The target is a DUF4265 domain-containing protein from Thalassovita.

Target sequence: MANIGKLTIDLPDDAEHGRASENIFVEGLGHDRYRLQSTPFFATGLSYRDIVIARKRGSQLVFEKLLFIGGHSSYRIRPSDHAGQRAFRTYWTPLRDLGCTYDEGNFGYLLYAVDIPPDTDIATARALLEAGTAAGVWEVEEGAVGHLVVKS

Starting minibinder sequence: SDAEFDRRYRLIARALFGLARSYRSAAARSSGDERDFLLQLALRVEQMAELLAESPDPEIRRDVREEMRRVVKAAGKTPNAAELQDAYMRLQ

Modelled complex:
Amino acid sequence: MANIGKLTIDLPDDAEHGRASENIFVEGLGHDRYRLQSTPFFATGLSYRDIVIARKRGSQLVFEKLLFIGGHSSYRIRPSDHAGQRAFRTYWTPLRDLGCTYDEGNFGYLLYAVDIPPDTDIATARALLEAGTAAGVWEVEEGAVGHLVVKS
Amino acid sequence: SDAEFDRRYRLIARALFGLARSYRSAAARSSGDERDFLLQLALRVEQMAELLAESPDPEIRRDVREEMRRVVKAAGKTPNAAELQDAYMRLQ
């Protein structure tokens, strides 16, 4: 069986979503180290394939600190109720073609956890995400930027 | 052989810790976007060093090699780019 576990991340009290914590699948690496196996929907500062330190708190495995940035970036998009699936596909397709993926979650509303892999041009991905916002197709939130950002 | 692998990775880790300190020193003498970028490099180099220092298994070695490739590419215009390239070659 794969060494897959569930990481609990405590969330700030001030968040609009109102959730106290988020559970994320992880792979155990030994010595209290874990690799994230999914993209967070709510937690900030963490991305798919980051390596973290976590410790048991009762029966829960609880996030302690980020150990290694895996190079992925994470965003969330919340589709507009009024834009429809065709508009979503139109604006999502270029992101998919760049190599981005998402996981869908339902929290009383749809939320998509977007992964930007390390070799995808994050400046282009950001512009495409903003294009969807400008067109009223979705709202976007930055979760974590694991890409090395070079500014000229 | 196992002890030899551990020594090899510890030596690479030591070099990377030194490079991280060099990037932090350069950042302290810089400002704006350049300072932020040098601090990013220092952090990523330090994180790689920490993973290599603790008897890295093959999956950890792969994670570090992938990140080093990206760091070397990004750092090609900074001081110490040659030392980063050397560390990357030693990871191969």
């Amino acid at each position: 069986m794969a060494n897959i576990g569930k990481l609990t991340i405590d969330l700030p009290d001030d968040a609009e979503h109102g959730r106290a914590s988020e559970n994320i699948f992880v792979e155990g690496l030994g010595h209290d180290r874990y690799r994230l196996q999914s993209t967070p929907f709510f937690a900030t500062g963490l991305s798919y394939r980051d390596i973290v330190i976590a410790r048991k708190r009762g029966s829960q495995l609880v996030f302690e600190k980020l150990l290694f940035i895996g190079g992925h970036s994470s965003y969330r998009i919340r589709p507009s109720d009024h834009a429809g699936q065709r508009a979503f596909r139109t604006y999502w397709t270029p992101l998919r073609d760049l190599g981005c993926t998402y996981d869908e979650g339902n929290f009383g509303y749809l939320l998509y956890a977007v992964d930007i892999p390390p070799d995808t041009d994050i400046a282009t991905a950001r512009a495409l995400l903003e294009a969807g916002t400008a067109a009223g197709v979705w709202e976007v939130e930055e979760g974590a930027v694991g890409h090395l950002v070079v500014k000229s | 052989s196992d002890a030899e692998f551990d020594r090899r990775y510890r030596l690479i880790a030591r070099a990377l810790f030194g490079l991280a300190r060099s990037y932090r020193s350069a950042a302290a003498r810089s400002s704006g976007d350049e300072r932020d970028f040098l601090l990013q490099l220092a952090l990523r180099v330090e994180q790689m060093a920490e993973l290599l220092a603790e008897s890295p298994d093959p999956e950890i070695r792969r994670d570090v090699r992938e990140e080093m490739r990206r760091v070397v590419k990004a750092a090609g215009k900074t001081p110490n780019a040659a030392e980063l390239q050397d560390a990357y070659m030693r990871l191969q």

Nothing here is measured: all structures and outcomes are computed predictions.

If the binder carries R to H at position 44 and I to V at position 60, is it predicted to bind more strongly? No, much more weakly. On binder helix 2, R44 lies against target I69 and L148 and hydrogen bonds to the target's G146 backbone. The shorter histidine keeps the packing but not the bond. Position 60, on helix 3, only grazes the target either way, and binder D63 loses contact with target F68. The missing bond may contribute, but neither edit is tested alone.

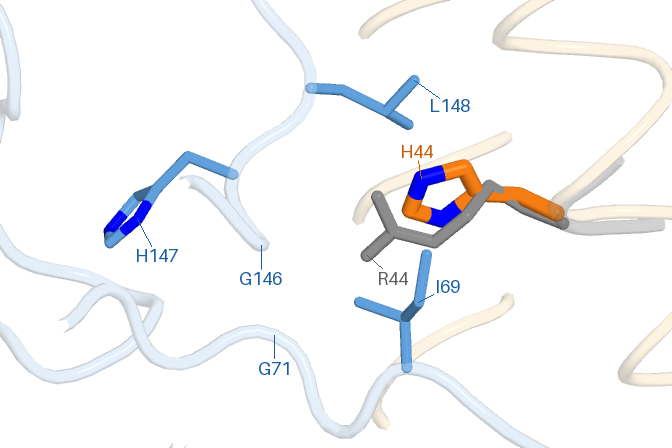
R to H at position 44 near target I69, G146 and L148, with the old side chain gray, the new one orange and target residues blue. Each close-up shows one of several predicted models, with close polar atoms joined by dashes; only those that persist from model to model count as bonds in the text.

Do Q to F at position 40 and L to A at position 51 impair modelled binding? Yes, severely. Both sit on helix 2. Phenylalanine still meets target L148 but cannot make Q40's hydrogen bond to the target's V149 backbone, while alanine gives up L51's contacts with target L67 and F68. Binder R69 also loses its salt bridge to target D119. New contacts elsewhere apparently fail to compensate.

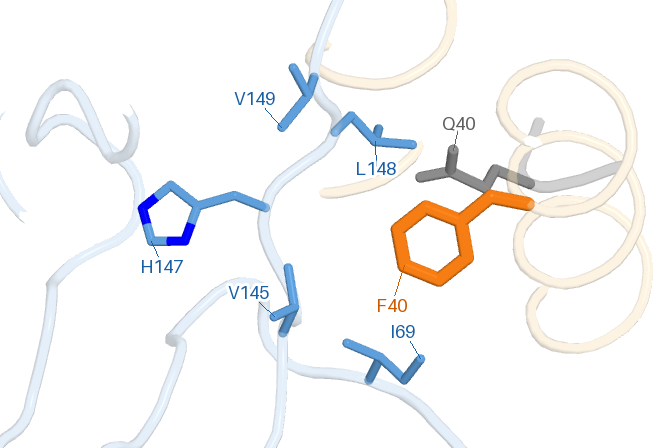
Q to F at position 40 beside target L148 and V149.

Does a mutant with D to N at position 33, E to V at position 50 and I to V at position 60 lose or gain predicted affinity? Neither, so the baseline stands. On helix 2, N33 keeps the contact with target K151 and adds hydrogen bonds to the backbone there and at S152. Position 50 remains peripheral, and V60 settles against target L29. The extra bonds bring no evident net benefit.

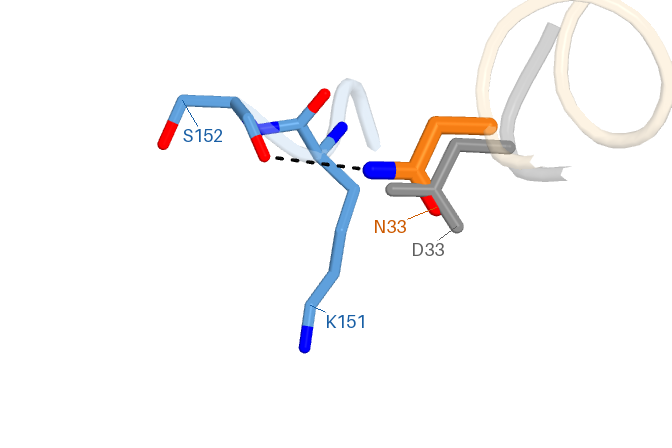
D to N at position 33 beside target K151 and S152.

What is the expected impact of L to I at position 41 and R to E at position 44? Binding strength falls sharply. Isoleucine only brushes target L148, which L41 rests against. Glutamate stays on target I69 and L148, but cannot donate a hydrogen bond to the G146 backbone. Binder Q40 loses its backbone bond too, so this stretch of helix 2 may be less well anchored despite added nonpolar contacts.

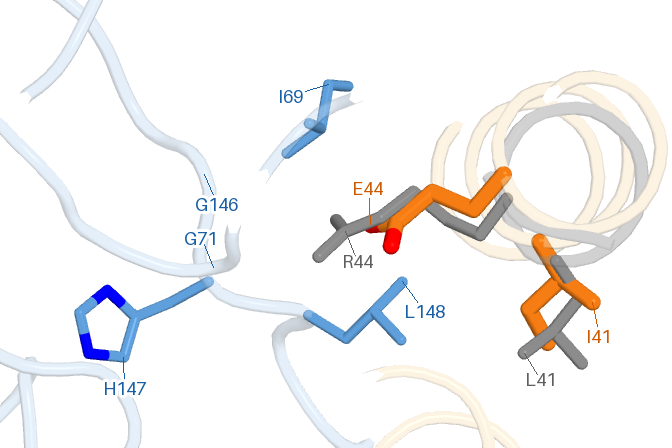
R to E at position 44 and L to I at position 41 near target I69, G146 and L148.

With L to K at position 41 and E to M at position 59, would computed binding get stronger? No, it would weaken greatly, and the binder can no longer be placed reliably. In the baseline, L41 touches target L148, while E59, on helix 3, is at the fringe of target R35. A charge beside the nonpolar L148 is a plausible problem, though without a trustworthy structure that is conjecture.

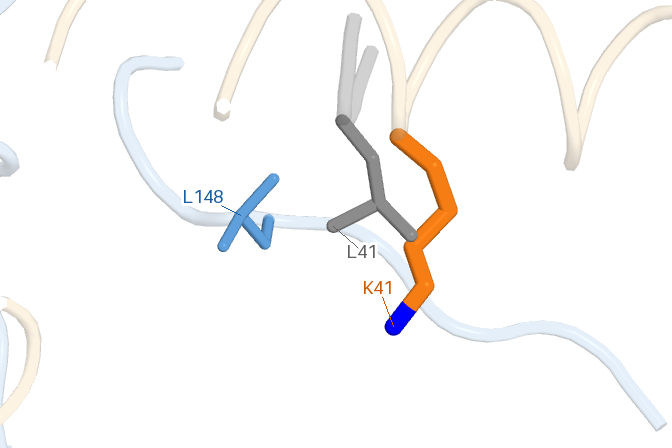
L to K at position 41 near target L148, with the mutant laid onto the earlier design's pose.

Is predicted binding impaired by Q to R at position 47 and L to E at position 51? Yes, heavily, and no dependable binding arrangement emerges. In the baseline, these helix 2 residues cover target L67 and F68, and Q47 also packs against target I69 and hydrogen bonds to its backbone. Two charged side chains probably suit this greasy strand poorly.

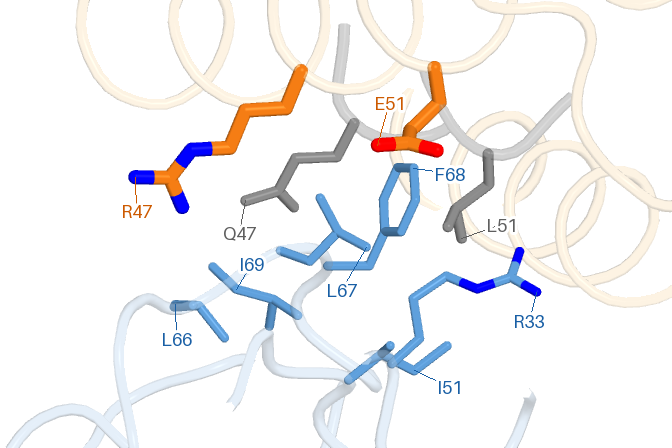
L to E at position 51 and Q to R at position 47 near target L67, F68 and I69.

Is affinity expected to rise or fall with Q to K at position 47, D to F at position 63 and V to S at position 64? It falls steeply, leaving the binder's placement uncertain. Besides replacing Q47, the mutant removes the helix 3 aspartate that forms salt bridges with target R35 and R49, something phenylalanine cannot do. V64 only skims target F68, so the other two edits are likelier causes.

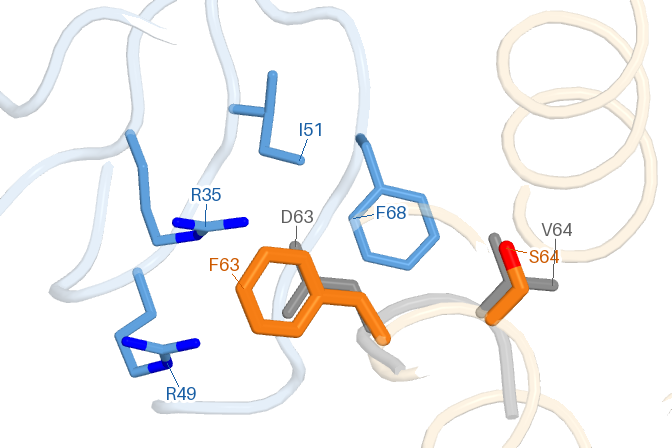
D to F at position 63 and V to S at position 64 near target R35, R49 and F68, with the mutant laid onto the earlier design's pose.

How do L to I at position 41, M to S at position 48 and E to V at position 50 affect modelled binding strength? It increases, and this mutant becomes the baseline. All three sit on helix 2. I41 touches target L148 more lightly than leucine does, while positions 48 and 50 remain at the margins of target F68 and L67, respectively. The contacts do not explain the gain.

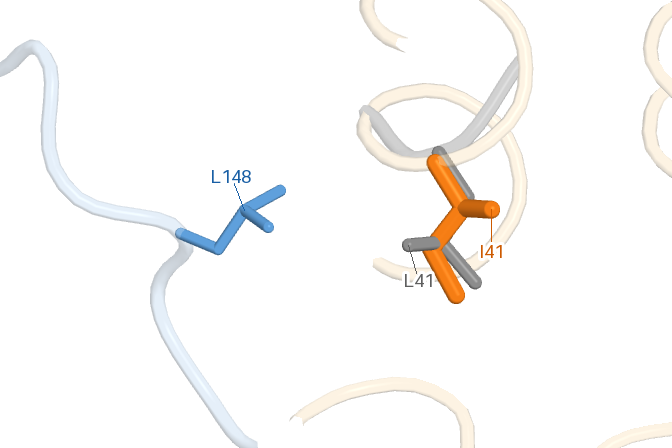
L to I at position 41 beside target L148.

If the new baseline carries Q to Y at position 40 and A to F at position 74, does predicted binding strengthen? No, it weakens. Tyrosine trades the hydrogen bond to the target's V149 backbone for contact with L148. On helix 3, F74 extends alanine's contact with target L148 to V149 and V150, while binder D33 leaves target K151. Both aromatic replacements of Q40 lose the same bond, suggesting that extra packing is a poor substitute.

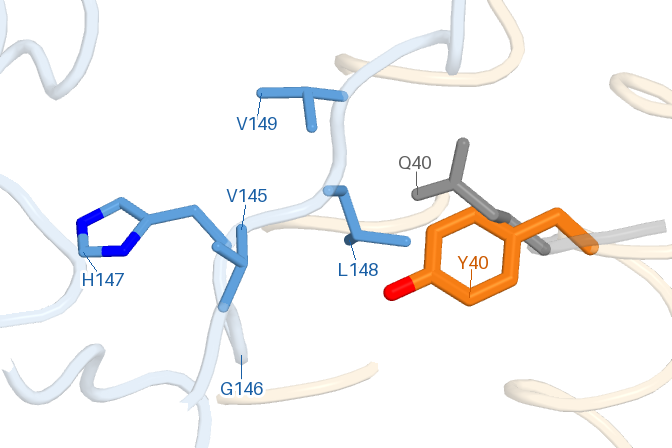
Q to Y at position 40 beside target L148 and V149.

Do D to Y at position 33 and R to Y at position 70 harm computed binding? Yes, badly. Y33 still meets target K151. On helix 3, R70 hydrogen bonds to the target's G70 backbone and leans on P118, whereas tyrosine instead contacts target L148 and bonds to its backbone. The salt bridge from binder R69 to target D119 also disappears. Releasing the target's P118 and D119 loop may cost more than the new contacts return.

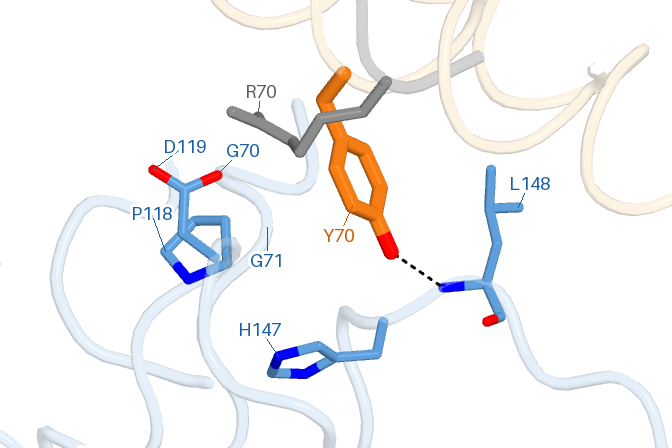
R to Y at position 70 near target G70, P118, D119 and L148.

Does the mutant with E to S at position 59 and E to V at position 67 lose or gain predicted affinity? It gains, and both helix 3 edits join the baseline. At this stage E59 forms a salt bridge with target R35 but lies close to the like-charged target E27. Serine hydrogen bonds to R35 without that repulsion. Valine keeps E67's contact with target F68 and adds G70. Binder L43 and V64 now pack against target I69 and F68, respectively, although A74 eases off target L148. Charge relief and a better nonpolar fit could each contribute.

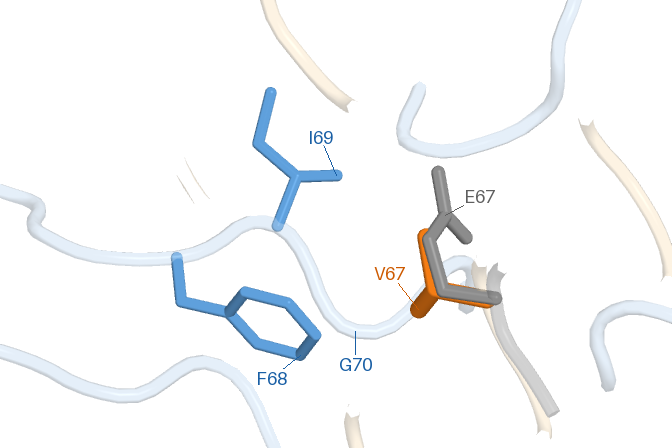
E to V at position 67 beside target F68, I69 and G70.

What happens to expected binding strength with Q to E at position 47, V to A at position 67 and R to E at position 70? It decreases. E47 retains the hydrogen bond to the target's I69 backbone but no longer packs against that residue. A67 loses contact with target G70, and E70 loses the bond to its backbone. Binder L43 and V64 also let go. The grip on target F68 through G70 seems looser, despite new contacts with L148.

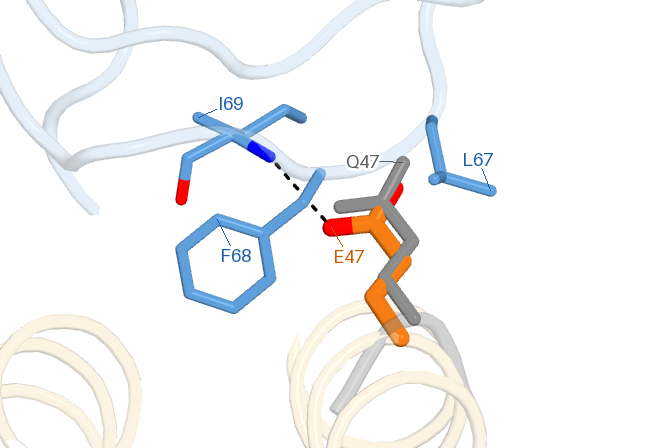
Q to E at position 47 beside target L67, F68 and I69.

Would L to E at position 51 and R to Q at position 69 strengthen modelled binding? No, it would drop drastically, with no credible docking. Glutamate again replaces the leucine covering target L67 and F68, and neutral glutamine cannot reproduce helix 3's salt bridge to target D119. Every replacement of L51 accompanies a large predicted loss, which suggests it matters, though it is never changed alone.

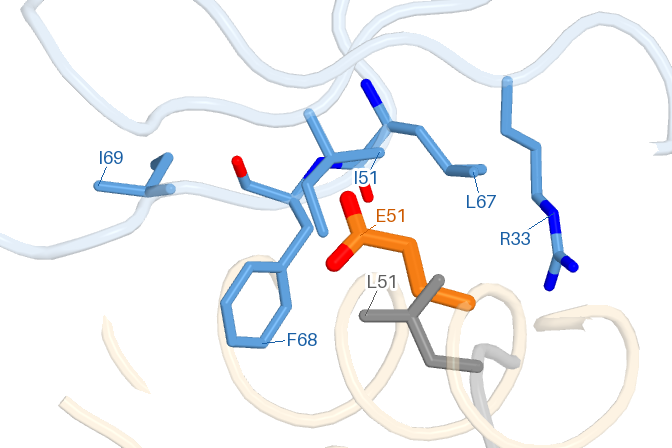
L to E at position 51 near target L67 and F68, with the mutant laid onto the earlier design's pose.

Do I to V at position 41 and R to H at position 44 impair predicted binding? No, it stays about the same, and the baseline is kept. V41, like isoleucine, only grazes target L148. H44 again holds target I69 and L148 without the G146 backbone bond, and binder L43 slips off target I69. The bond is therefore dispensable here, and the earlier loss with histidine may depend on the accompanying residues.

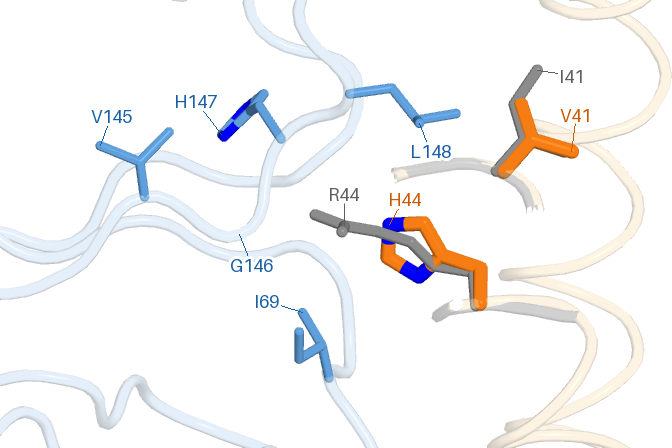
R to H at position 44 and I to V at position 41 near target I69, G146 and L148.

Is affinity expected to be lost or gained with I to Y at position 60, V to A at position 64 and A to S at position 74? It is lost. Among these helix 3 edits, tyrosine spreads from target L29 onto R33 and I51, alanine largely withdraws from target F68, and position 74 stays marginal. Binder L51 shifts from target L67 toward I51, and binder L43 leaves target I69. Thinner packing along target L67 through I69 may outweigh tyrosine's wider reach.

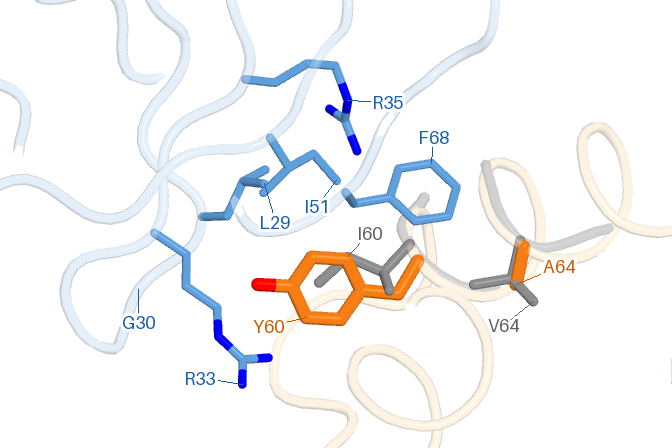
I to Y at position 60 and V to A at position 64 near target L29, R33, I51 and F68.

The best design overall carries binder I41, S48, V50, S59 and V67. Its interface is modelled with confidence, and it is predicted to bind better than the start.

Final sequence: SDAEFDRRYRLIARALFGLARSYRSAAARSSGDERDFLLQIALRVEQSAVLLAESPDPSIRRDVREVMRRVVKAAGKTPNAAELQDAYMRLQ

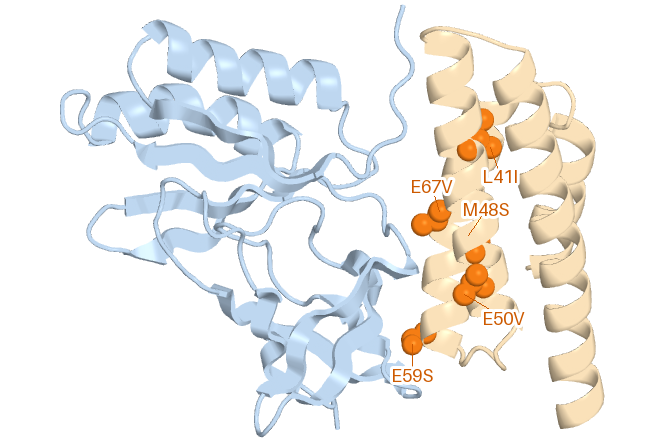
The final complex, with the target pale blue, the binder pale orange and side chains that differ from the start as orange spheres.

What does this target want from a binder? The predictions favor nonpolar cover for target L67, F68 and I69, supplied by binder L43, L51, V64 and V67. They favor side chains that hydrogen bond to the target's backbone: binder Q40 to V149, Q47 to I69 and R70 to G70. Binder position 44 packs against target I69 and L148, with arginine or, in one setting, histidine. Around this core, binder D63 pairs with target R35 and R49, binder R69 with target D119, and a small neutral S59 suits the spot between target R35 and E27.

The predictions discourage charges at binder positions 41, 47 and 51, aromatics at 40 and 70, removing the charges at 63 and 69, and shrinking 51, 64 or 67 to alanine. Because the edits come in groups, these preferences are inferences about each position.